User: Which surface of the target, a DUF4279 domain-containing protein from Photobacterium, does this nanobody cover?

Target: MKTRYITVDLEIRSHKPFPFLAAFLKQQDTCCEVYPPNEHDPYWATNLSFEPLNNPNDCIEQHCQWLNTMHNKAKQEWDEIEHKCVNIGYETSSQHLAFTEFLSPSIIKRLAEFNLGLGLTLYSINQLEFSNYE

Starting nanobody: QVQLQESGGGLVQPGGSLRLSCAASGFHGLILIMSWVRQAPGEGREWVSDIIRSGRPPLYADSVKGRFTIARDNVKNTLYLLMDSLKSDDTAVYYCARAVRSFFGTDPTLYWGQGTQVTVSS

This is the structural model for those sequences.
Amino acid sequence: MKTRYITVDLEIRSHKPFPFLAAFLKQQDTCCEVYPPNEHDPYWATNLSFEPLNNPNDCIEQHCQWLNTMHNKAKQEWDEIEHKCVNIGYETSSQHLAFTEFLSPSIIKRLAEFNLGLGLTLYSINQLEFSNYE
Amino acid sequence: QVQLQESGGGLVQPGGSLRLSCAASGFHGLILIMSWVRQAPGEGREWVSDIIRSGRPPLYADSVKGRFTIARDNVKNTLYLLMDSLKSDDTAVYYCARAVRSFFGTDPTLYWGQGTQVTVSS
Repeated sequence: MKTRYITVDLEIRSHKPFPFLAAFLKQQDTCCEVYPPNEHDPYWATNLSFEPLNNPNDCIEQHCQWLNTMHNKAKQEWDEIEHKCVNIGYETSSQHLAFTEFLSPSIIKRLAEFNLGLGLTLYSINQLEFSNYE
Repeated sequence: QVQLQESGGGLVQPGGSLRLSCAASGFHGLILIMSWVRQAPGEGREWVSDIIRSGRPPLYADSVKGRFTIARDNVKNTLYLLMDSLKSDDTAVYYCARAVRSFFGTDPTLYWGQGTQVTVSS
């Protein structure tokens, strides 16, 4: 089995609360919660899993089109936030020599327009040695 | 402060059933993986089951497949392990675990609960 695409998550960290943006994000997922700062993380934080579609290019394109529909108060909060990214998740496999993903130039441009970073998360839980986590 | 607290363990006869719960509080990062792991006396920890954030069905160790079911309740922030057809080999302390990333570009932190004892004995 090859390495498999799971979905894209939107990850946000802000020094300030963002209630209008949070309400906008809940349109995609009513369980999208905002976490306040604490002693370990000085940021207001949220994350949102997108509907995965068939591949990350389509997922990012569709959801950037949705982000364009933000009303002014949500957009103002969005523009003030410096720590925003999309994170592509994959379930890894050792059953092949390599895994390659291509993100199109248009997707790269979309991310830049929204001031979105790009992260990758490679899940390998089935390969963990739990004896090393004592 | 982050807490994971298991409950629902106990003594049960072979063929019996139990439901384990893991209540979570104080988490503030992206939850990547939620897992059940067990440790039998004198053994290392053994992965039992997990749920990742989205997109795939839960996975199970071959030793529990078809007998155990992992589930989550996002509203209660609780992870469950439904155990059916229990065998003596299932006797262990059961831990819940979460892999959480608190900031971009950092490795995730693995958090563990205190454990709950499951004993399968006639």

Model: It covers strands bearing target Asp9, Glu11 and Tyr123, and reaches a hydrophobic patch at Ile125, Phe130 and Tyr133. Numbering is sequential along each chain, with no antibody scheme. All structures and changes in binding here are computed, and none is confirmed by measurement. Each variant is compared with the parent, the best design so far.

User: What does p.Leu110Met do in the binder's CDR3?

Model: It comes out about level in the prediction, so the parent stays. Leucine rests against target Tyr133, whereas methionine meets Ile125 in a shifted pose, apparently an even hydrophobic trade.

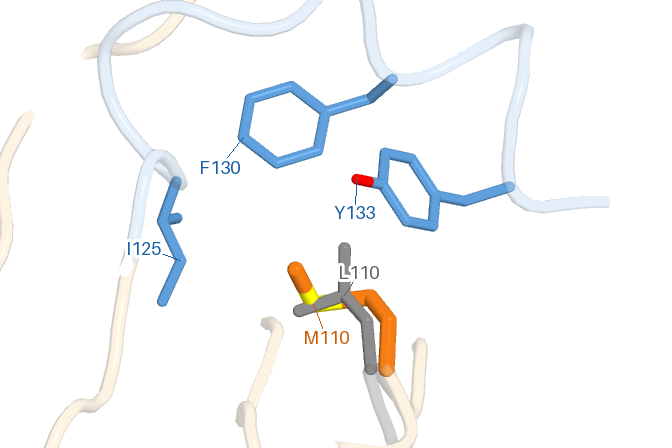
Binder p.Leu110Met is shown with the old side chain gray, the new one orange, and target Ile125, Phe130 and Tyr133 blue. Throughout, dashed lines are the polar contacts of just the one model drawn; the description keeps to bonds found in a majority of the models.

User: And p.Ser35Ile in CDR1?

Model: It comes out far ahead in the prediction and becomes the parent. Serine has no lasting contact, while isoleucine reaches target Ile125 and Phe130, probably filling a hydrophobic gap. Binder Arg53 and Ser54 also gain hydrogen bonds.

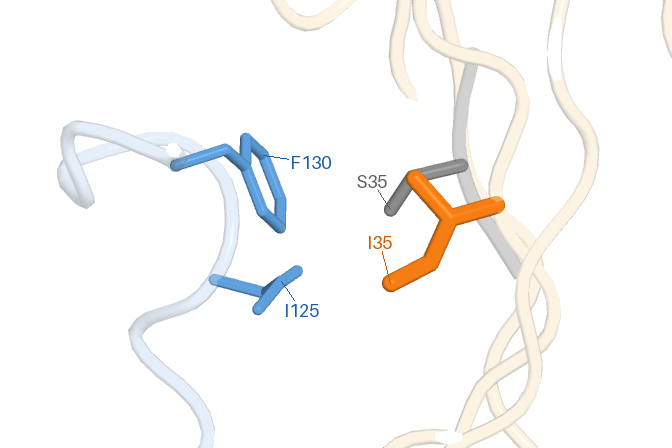
Binder p.Ser35Ile appears beside target Ile125 and Phe130.

User: What about p.Asp50Glu in CDR2?

Model: It is inferior by the score. Aspartate lies against target Ile125; the longer glutamate forms a salt bridge with Arg4 but approaches Glu91, and the pose moves. Repulsion between the acids may outweigh the new bridge.

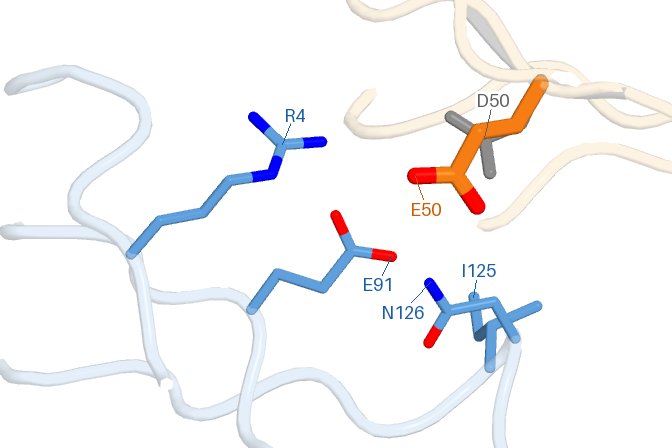
Binder p.Asp50Glu is drawn with target Arg4, Glu91 and Ile125.

User: How does p.Leu30Val fare in CDR1?

Model: It is predicted to stabilize the complex and is carried forward. Leucine presses against target Glu11, Arg13, Thr46 and Asn47, while valine only grazes Glu11 and Asn47. Less hydrophobic bulk may suit this polar patch, and binder His28 gains contact with target Tyr35.

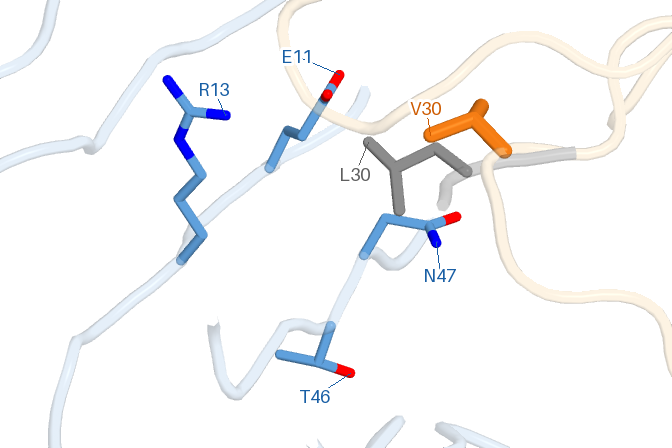
Binder p.Leu30Val appears with target Glu11, Arg13, Thr46 and Asn47.

User: What happens with p.Arg53Ser in CDR2?

Model: The prediction puts it far behind. Arginine makes a salt bridge with target Asp9 and a hydrogen bond to Asn47. Serine, seemingly too short for either, merely brushes Ser49, and the pose changes.

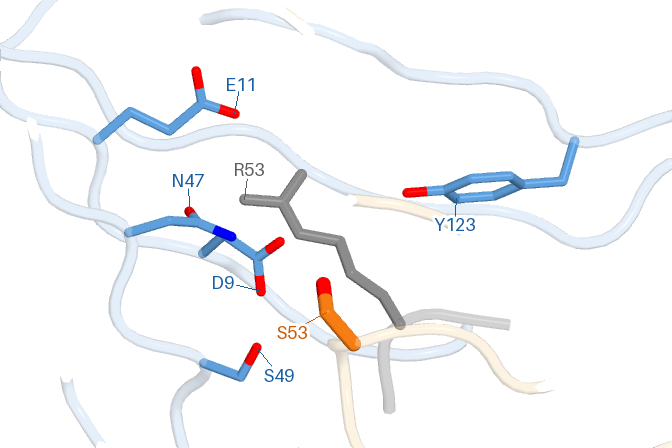
Binder p.Arg53Ser is shown with target Asp9, Asn47 and Ser49.

User: And p.Arg53Phe?

Model: It roughly ties by the score, and arginine stays. Phenylalanine gives up the bonds to target Asp9 and Asn47 without finding a stable partner, so the salt bridge looks dispensable. Bulk may matter, but the contacts do not explain the tie.

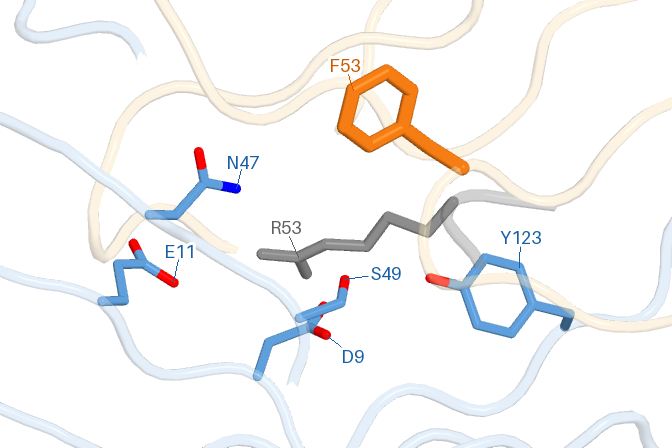
Binder p.Arg53Phe is shown with target Asp9, Asn47 and Ser49.

User: What about p.Gly29Arg + p.Ser54Phe, in CDR1 and CDR2?

Model: Together they are predicted to destabilize the complex. Both original residues touch the target lightly. Arginine now meets target Glu33 and Tyr35, and phenylalanine covers Thr7, Ser49 and Pro52. The binder shifts, losing contacts with target Tyr123 and Ile125; neither mutation can be blamed alone.

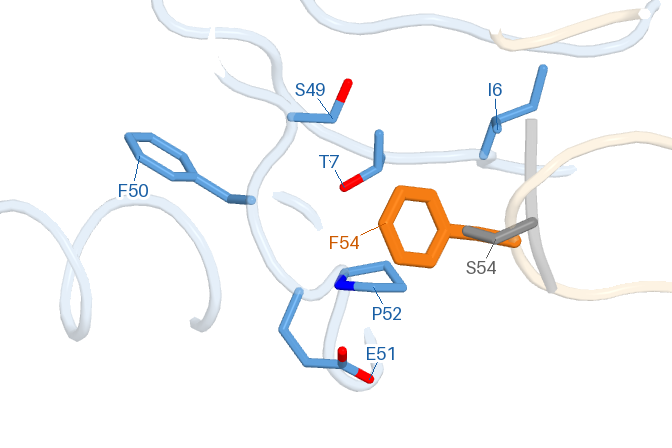
Binder p.Ser54Phe appears with target Thr7, Ser49 and Pro52.

User: And p.Asp50Tyr + p.Ser102Lys, in CDR2 and CDR3?

Model: This pair comes out behind in the prediction. Tyrosine keeps the contact with target Ile125 and hydrogen-bonds to Glu91, while lysine trades serine's faint touch on Glu11 for Arg13 and Asp41. Binder Ile35 loses target Ile125 and binder Arg56 loses its salt bridge, possibly outweighing the gains.

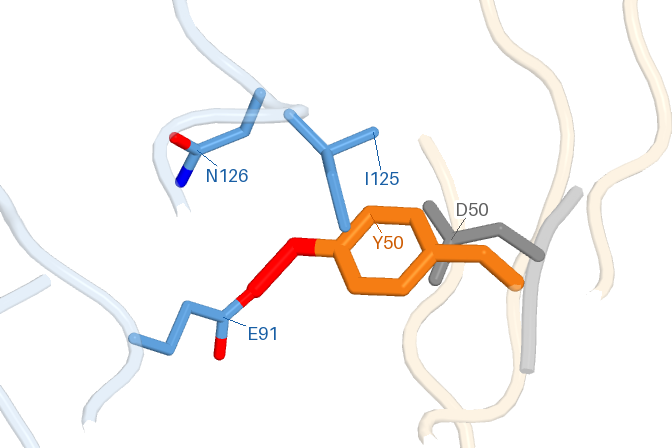
Binder p.Asp50Tyr is drawn with target Glu91 and Ile125.

User: What does p.Gly29Ala do?

Model: It is far inferior by the score. Glycine skims target Tyr35 and Asn47, alanine only Tyr35. The pose shifts, costing CDR2 contacts with target Asp9, Glu91 and Tyr123. CDR1 may need glycine's backbone freedom, which would also fit the variant with arginine here.

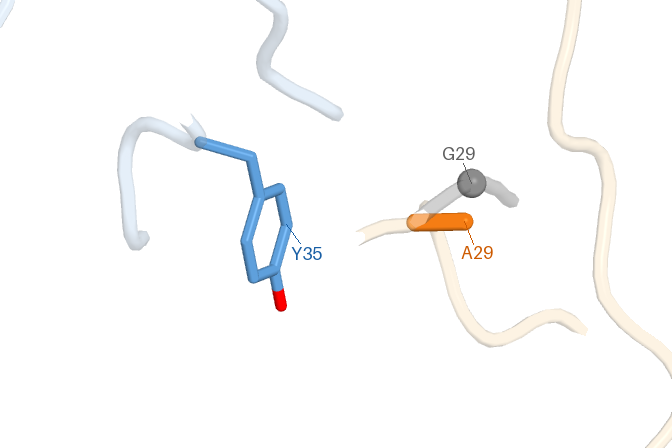
Binder p.Gly29Ala appears beside target Tyr35.

User: How about p.Ile33Leu in CDR1?

Model: The prediction is essentially unchanged, so isoleucine stays. Both isomers sit against target Tyr123 and Ile125, suggesting that either hydrophobic shape serves.

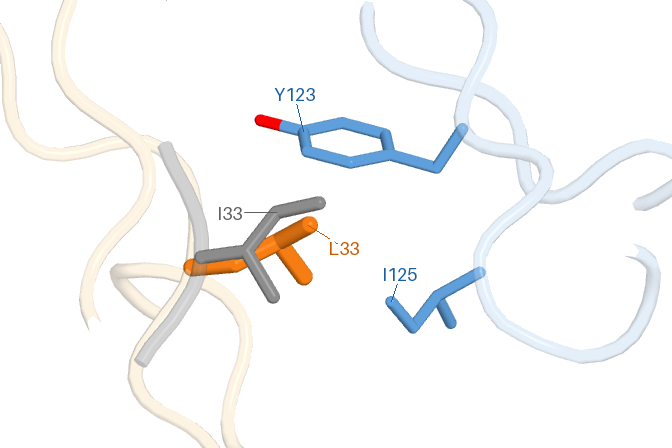
Binder p.Ile33Leu is shown with target Tyr123 and Ile125.

User: And p.Arg56Gly in CDR2?

Model: By the score it is on a par with the parent, which stays. Arginine pairs with target Glu91 but lies near the positive Arg4; glycine just brushes Ile6. Losing an attraction and a repulsion together may cancel out.

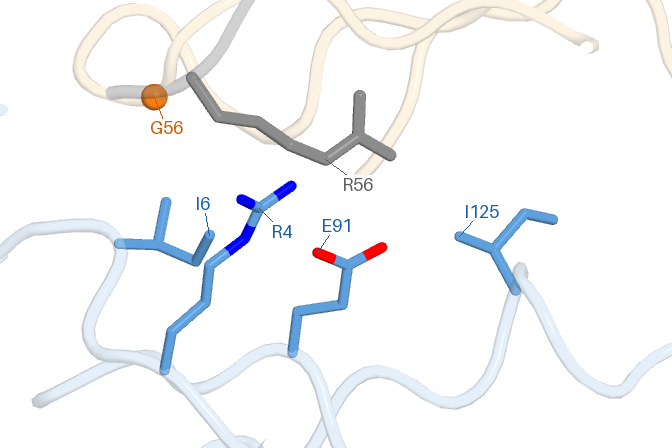
Binder p.Arg56Gly appears with target Arg4, Ile6 and Glu91.

User: What comes of p.Phe27Tyr + p.Val30Ser in CDR1?

Model: They are predicted to destabilize the complex greatly. Light contacts give way to a backbone hydrogen bond between binder Tyr27 and target Tyr35, and a hydrogen bond from serine to target Asp9. However, the pose moves and contacts with target Tyr123 and Phe130 are lost, perhaps costing more. The two mutations' effects cannot be separated.

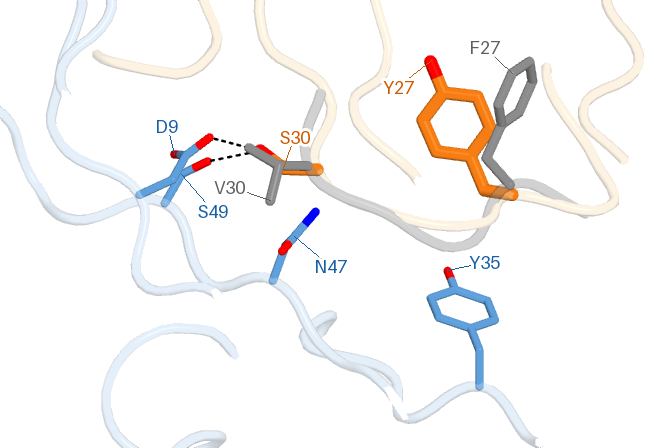
Binder p.Phe27Tyr + p.Val30Ser is drawn with target Asp9 and Tyr35.

User: And p.Phe104Ile in CDR3?

Model: It falls behind in the prediction. Phenylalanine spans target Glu11 to Arg13 and His83 to Cys85. Isoleucine keeps most of this but loses Ile12 and the backbone hydrogen bond to Glu11. A flat ring probably fits these strands better.

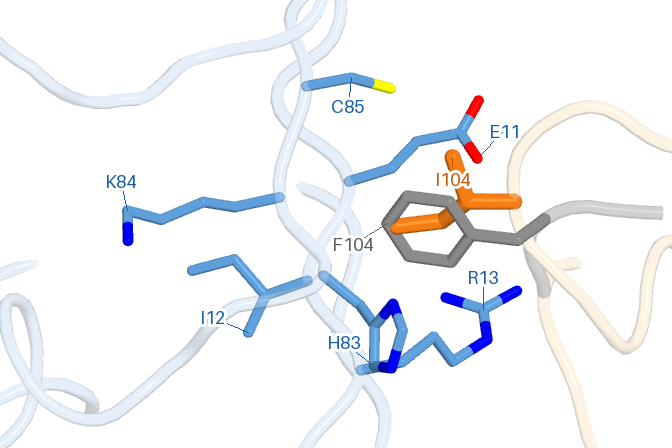
Binder p.Phe104Ile appears with target Glu11 to Arg13 and His83 to Cys85.

User: What about p.Leu59His in CDR2?

Model: It is about neutral by the score and is not kept. Leucine grazes target Glu91 and Asn126, whereas histidine hydrogen-bonds to Glu91. That bond may only repay the cost of displacing water.

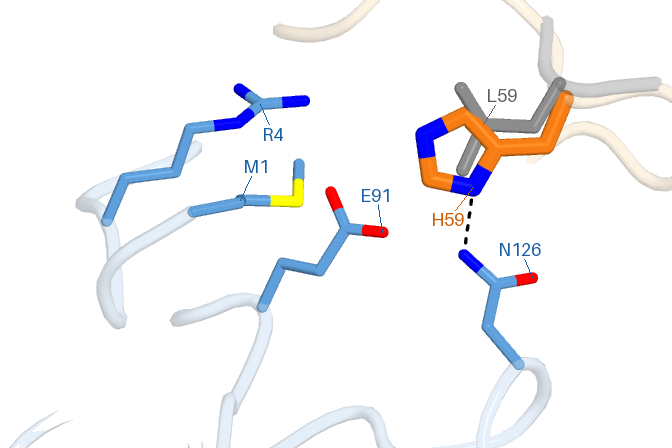
Binder p.Leu59His is shown with target Glu91 and Asn126.

User: How does p.Ser54Asn + p.Gly55Lys fare in the same loop?

Model: It is superior by the score and becomes the parent. Asparagine gives up serine's light contacts. Where glycine had no regular partner, lysine lies along target Thr7 and Ser49 and forms a salt bridge with Glu51. That pairing plausibly helps, though no variant isolates either mutation.

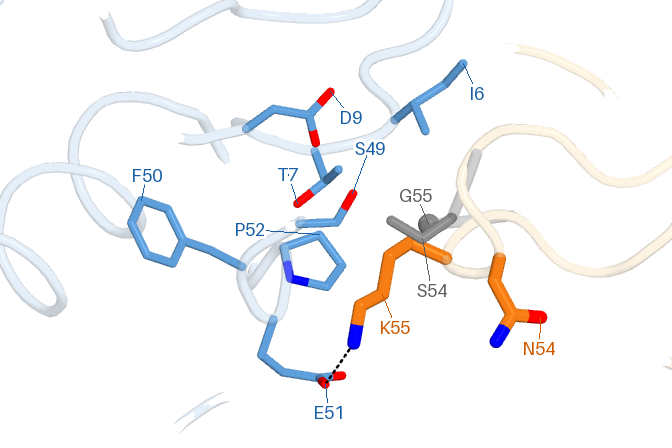
Binder p.Ser54Asn + p.Gly55Lys appears with target Thr7, Ser49 and Glu51.

User: And nearby p.Ile52Ser?

Model: It is predicted to destabilize the complex. Isoleucine nestles against target Ile6 and Tyr123, while serine holds neither, probably leaving that hydrophobic surface poorly covered.

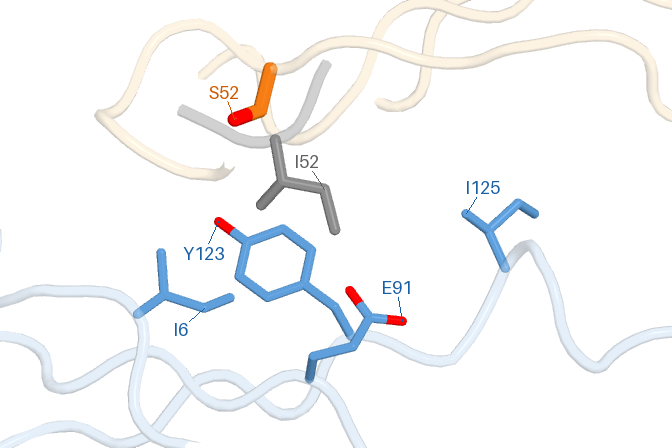
Binder p.Ile52Ser is drawn with target Ile6 and Tyr123.

User: What about p.Arg53Gly + p.Pro57Val?

Model: This variant comes out far behind in the prediction. Arginine's bonds to target Asp9, Asn47 and Ser49 dwindle to a faint touch on Ser49, and the pose shifts. Binder position 57 has no persistent contact either way, although replacing proline could alter the loop.

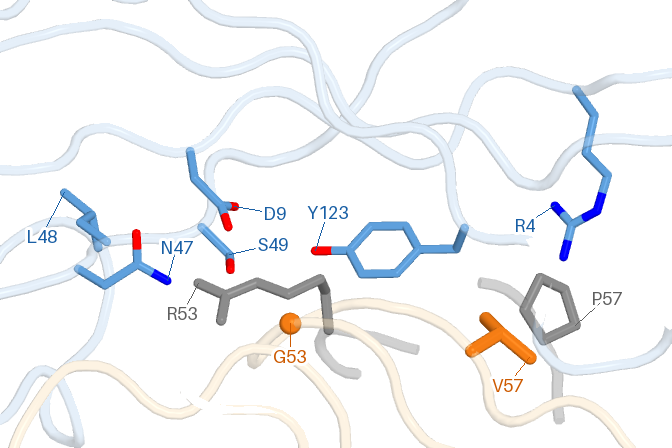
Binder p.Arg53Gly + p.Pro57Val appears with target Asp9, Asn47 and Ser49.

User: And p.Ile31Thr + p.Arg53Ser?

Model: By the score it is far inferior. Neither residue at CDR1 position 31 engages the target steadily, and serine replaces arginine's bonds with glancing contacts at target Ile6, Thr7 and Ser49. Since p.Arg53Ser alone does similar harm in an earlier parent, it probably accounts for much of this.

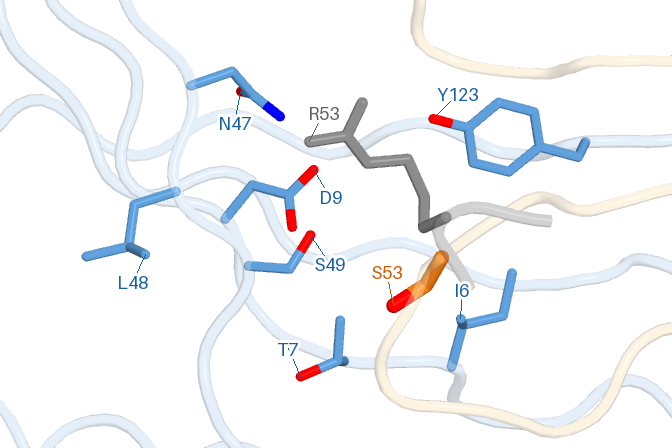
Binder p.Arg53Ser is shown with target Ile6, Thr7, Asp9 and Ser49.

User: Which design is best overall?

Model: The one carrying p.Leu30Val + p.Ser35Ile + p.Ser54Asn + p.Gly55Lys. It comes out far ahead of the start in the prediction, with a confidently modelled interface.

Its sequence: QVQLQESGGGLVQPGGSLRLSCAASGFHGVILIMIWVRQAPGEGREWVSDIIRNKRPPLYADSVKGRFTIARDNVKNTLYLLMDSLKSDDTAVYYCARAVRSFFGTDPTLYWGQGTQVTVSS

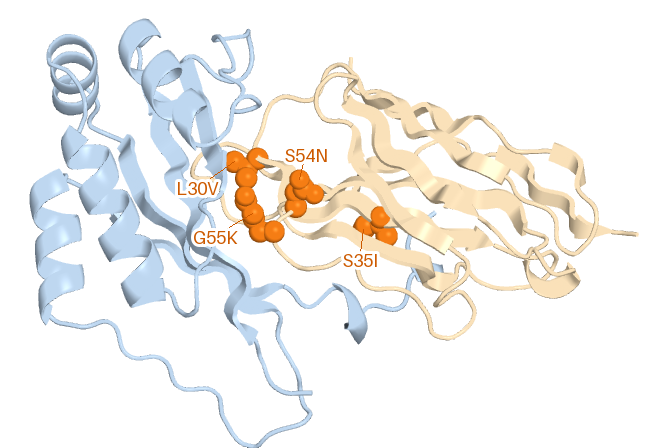
The whole complex shows the target in pale blue and the binder in pale orange, with side chains that differ from the start as orange spheres.

User: What does this target want from a binder?

Model: The predictions favor hydrophobic cover for target Ile6, Tyr123, Ile125 and Phe130, supplied by binder Ile35, Ile52 and either isoleucine or leucine at 33, alongside framework Val37, Trp47 and Trp112. Elsewhere in the binder they favor an aromatic ring at 104, compact valine at 30, glycine at 29, aspartate at 50, and Asn54 together with Lys55, which reaches target Glu51. Binder position 53 appears to need a large side chain: arginine pairs with target Asp9, though phenylalanine does about as well.

They argue against small residues at binder position 53, serine at 52, and added bulk at 29 or 50. They also discourage adding polar bonds at the expense of existing packing on target Tyr123 and Ile125.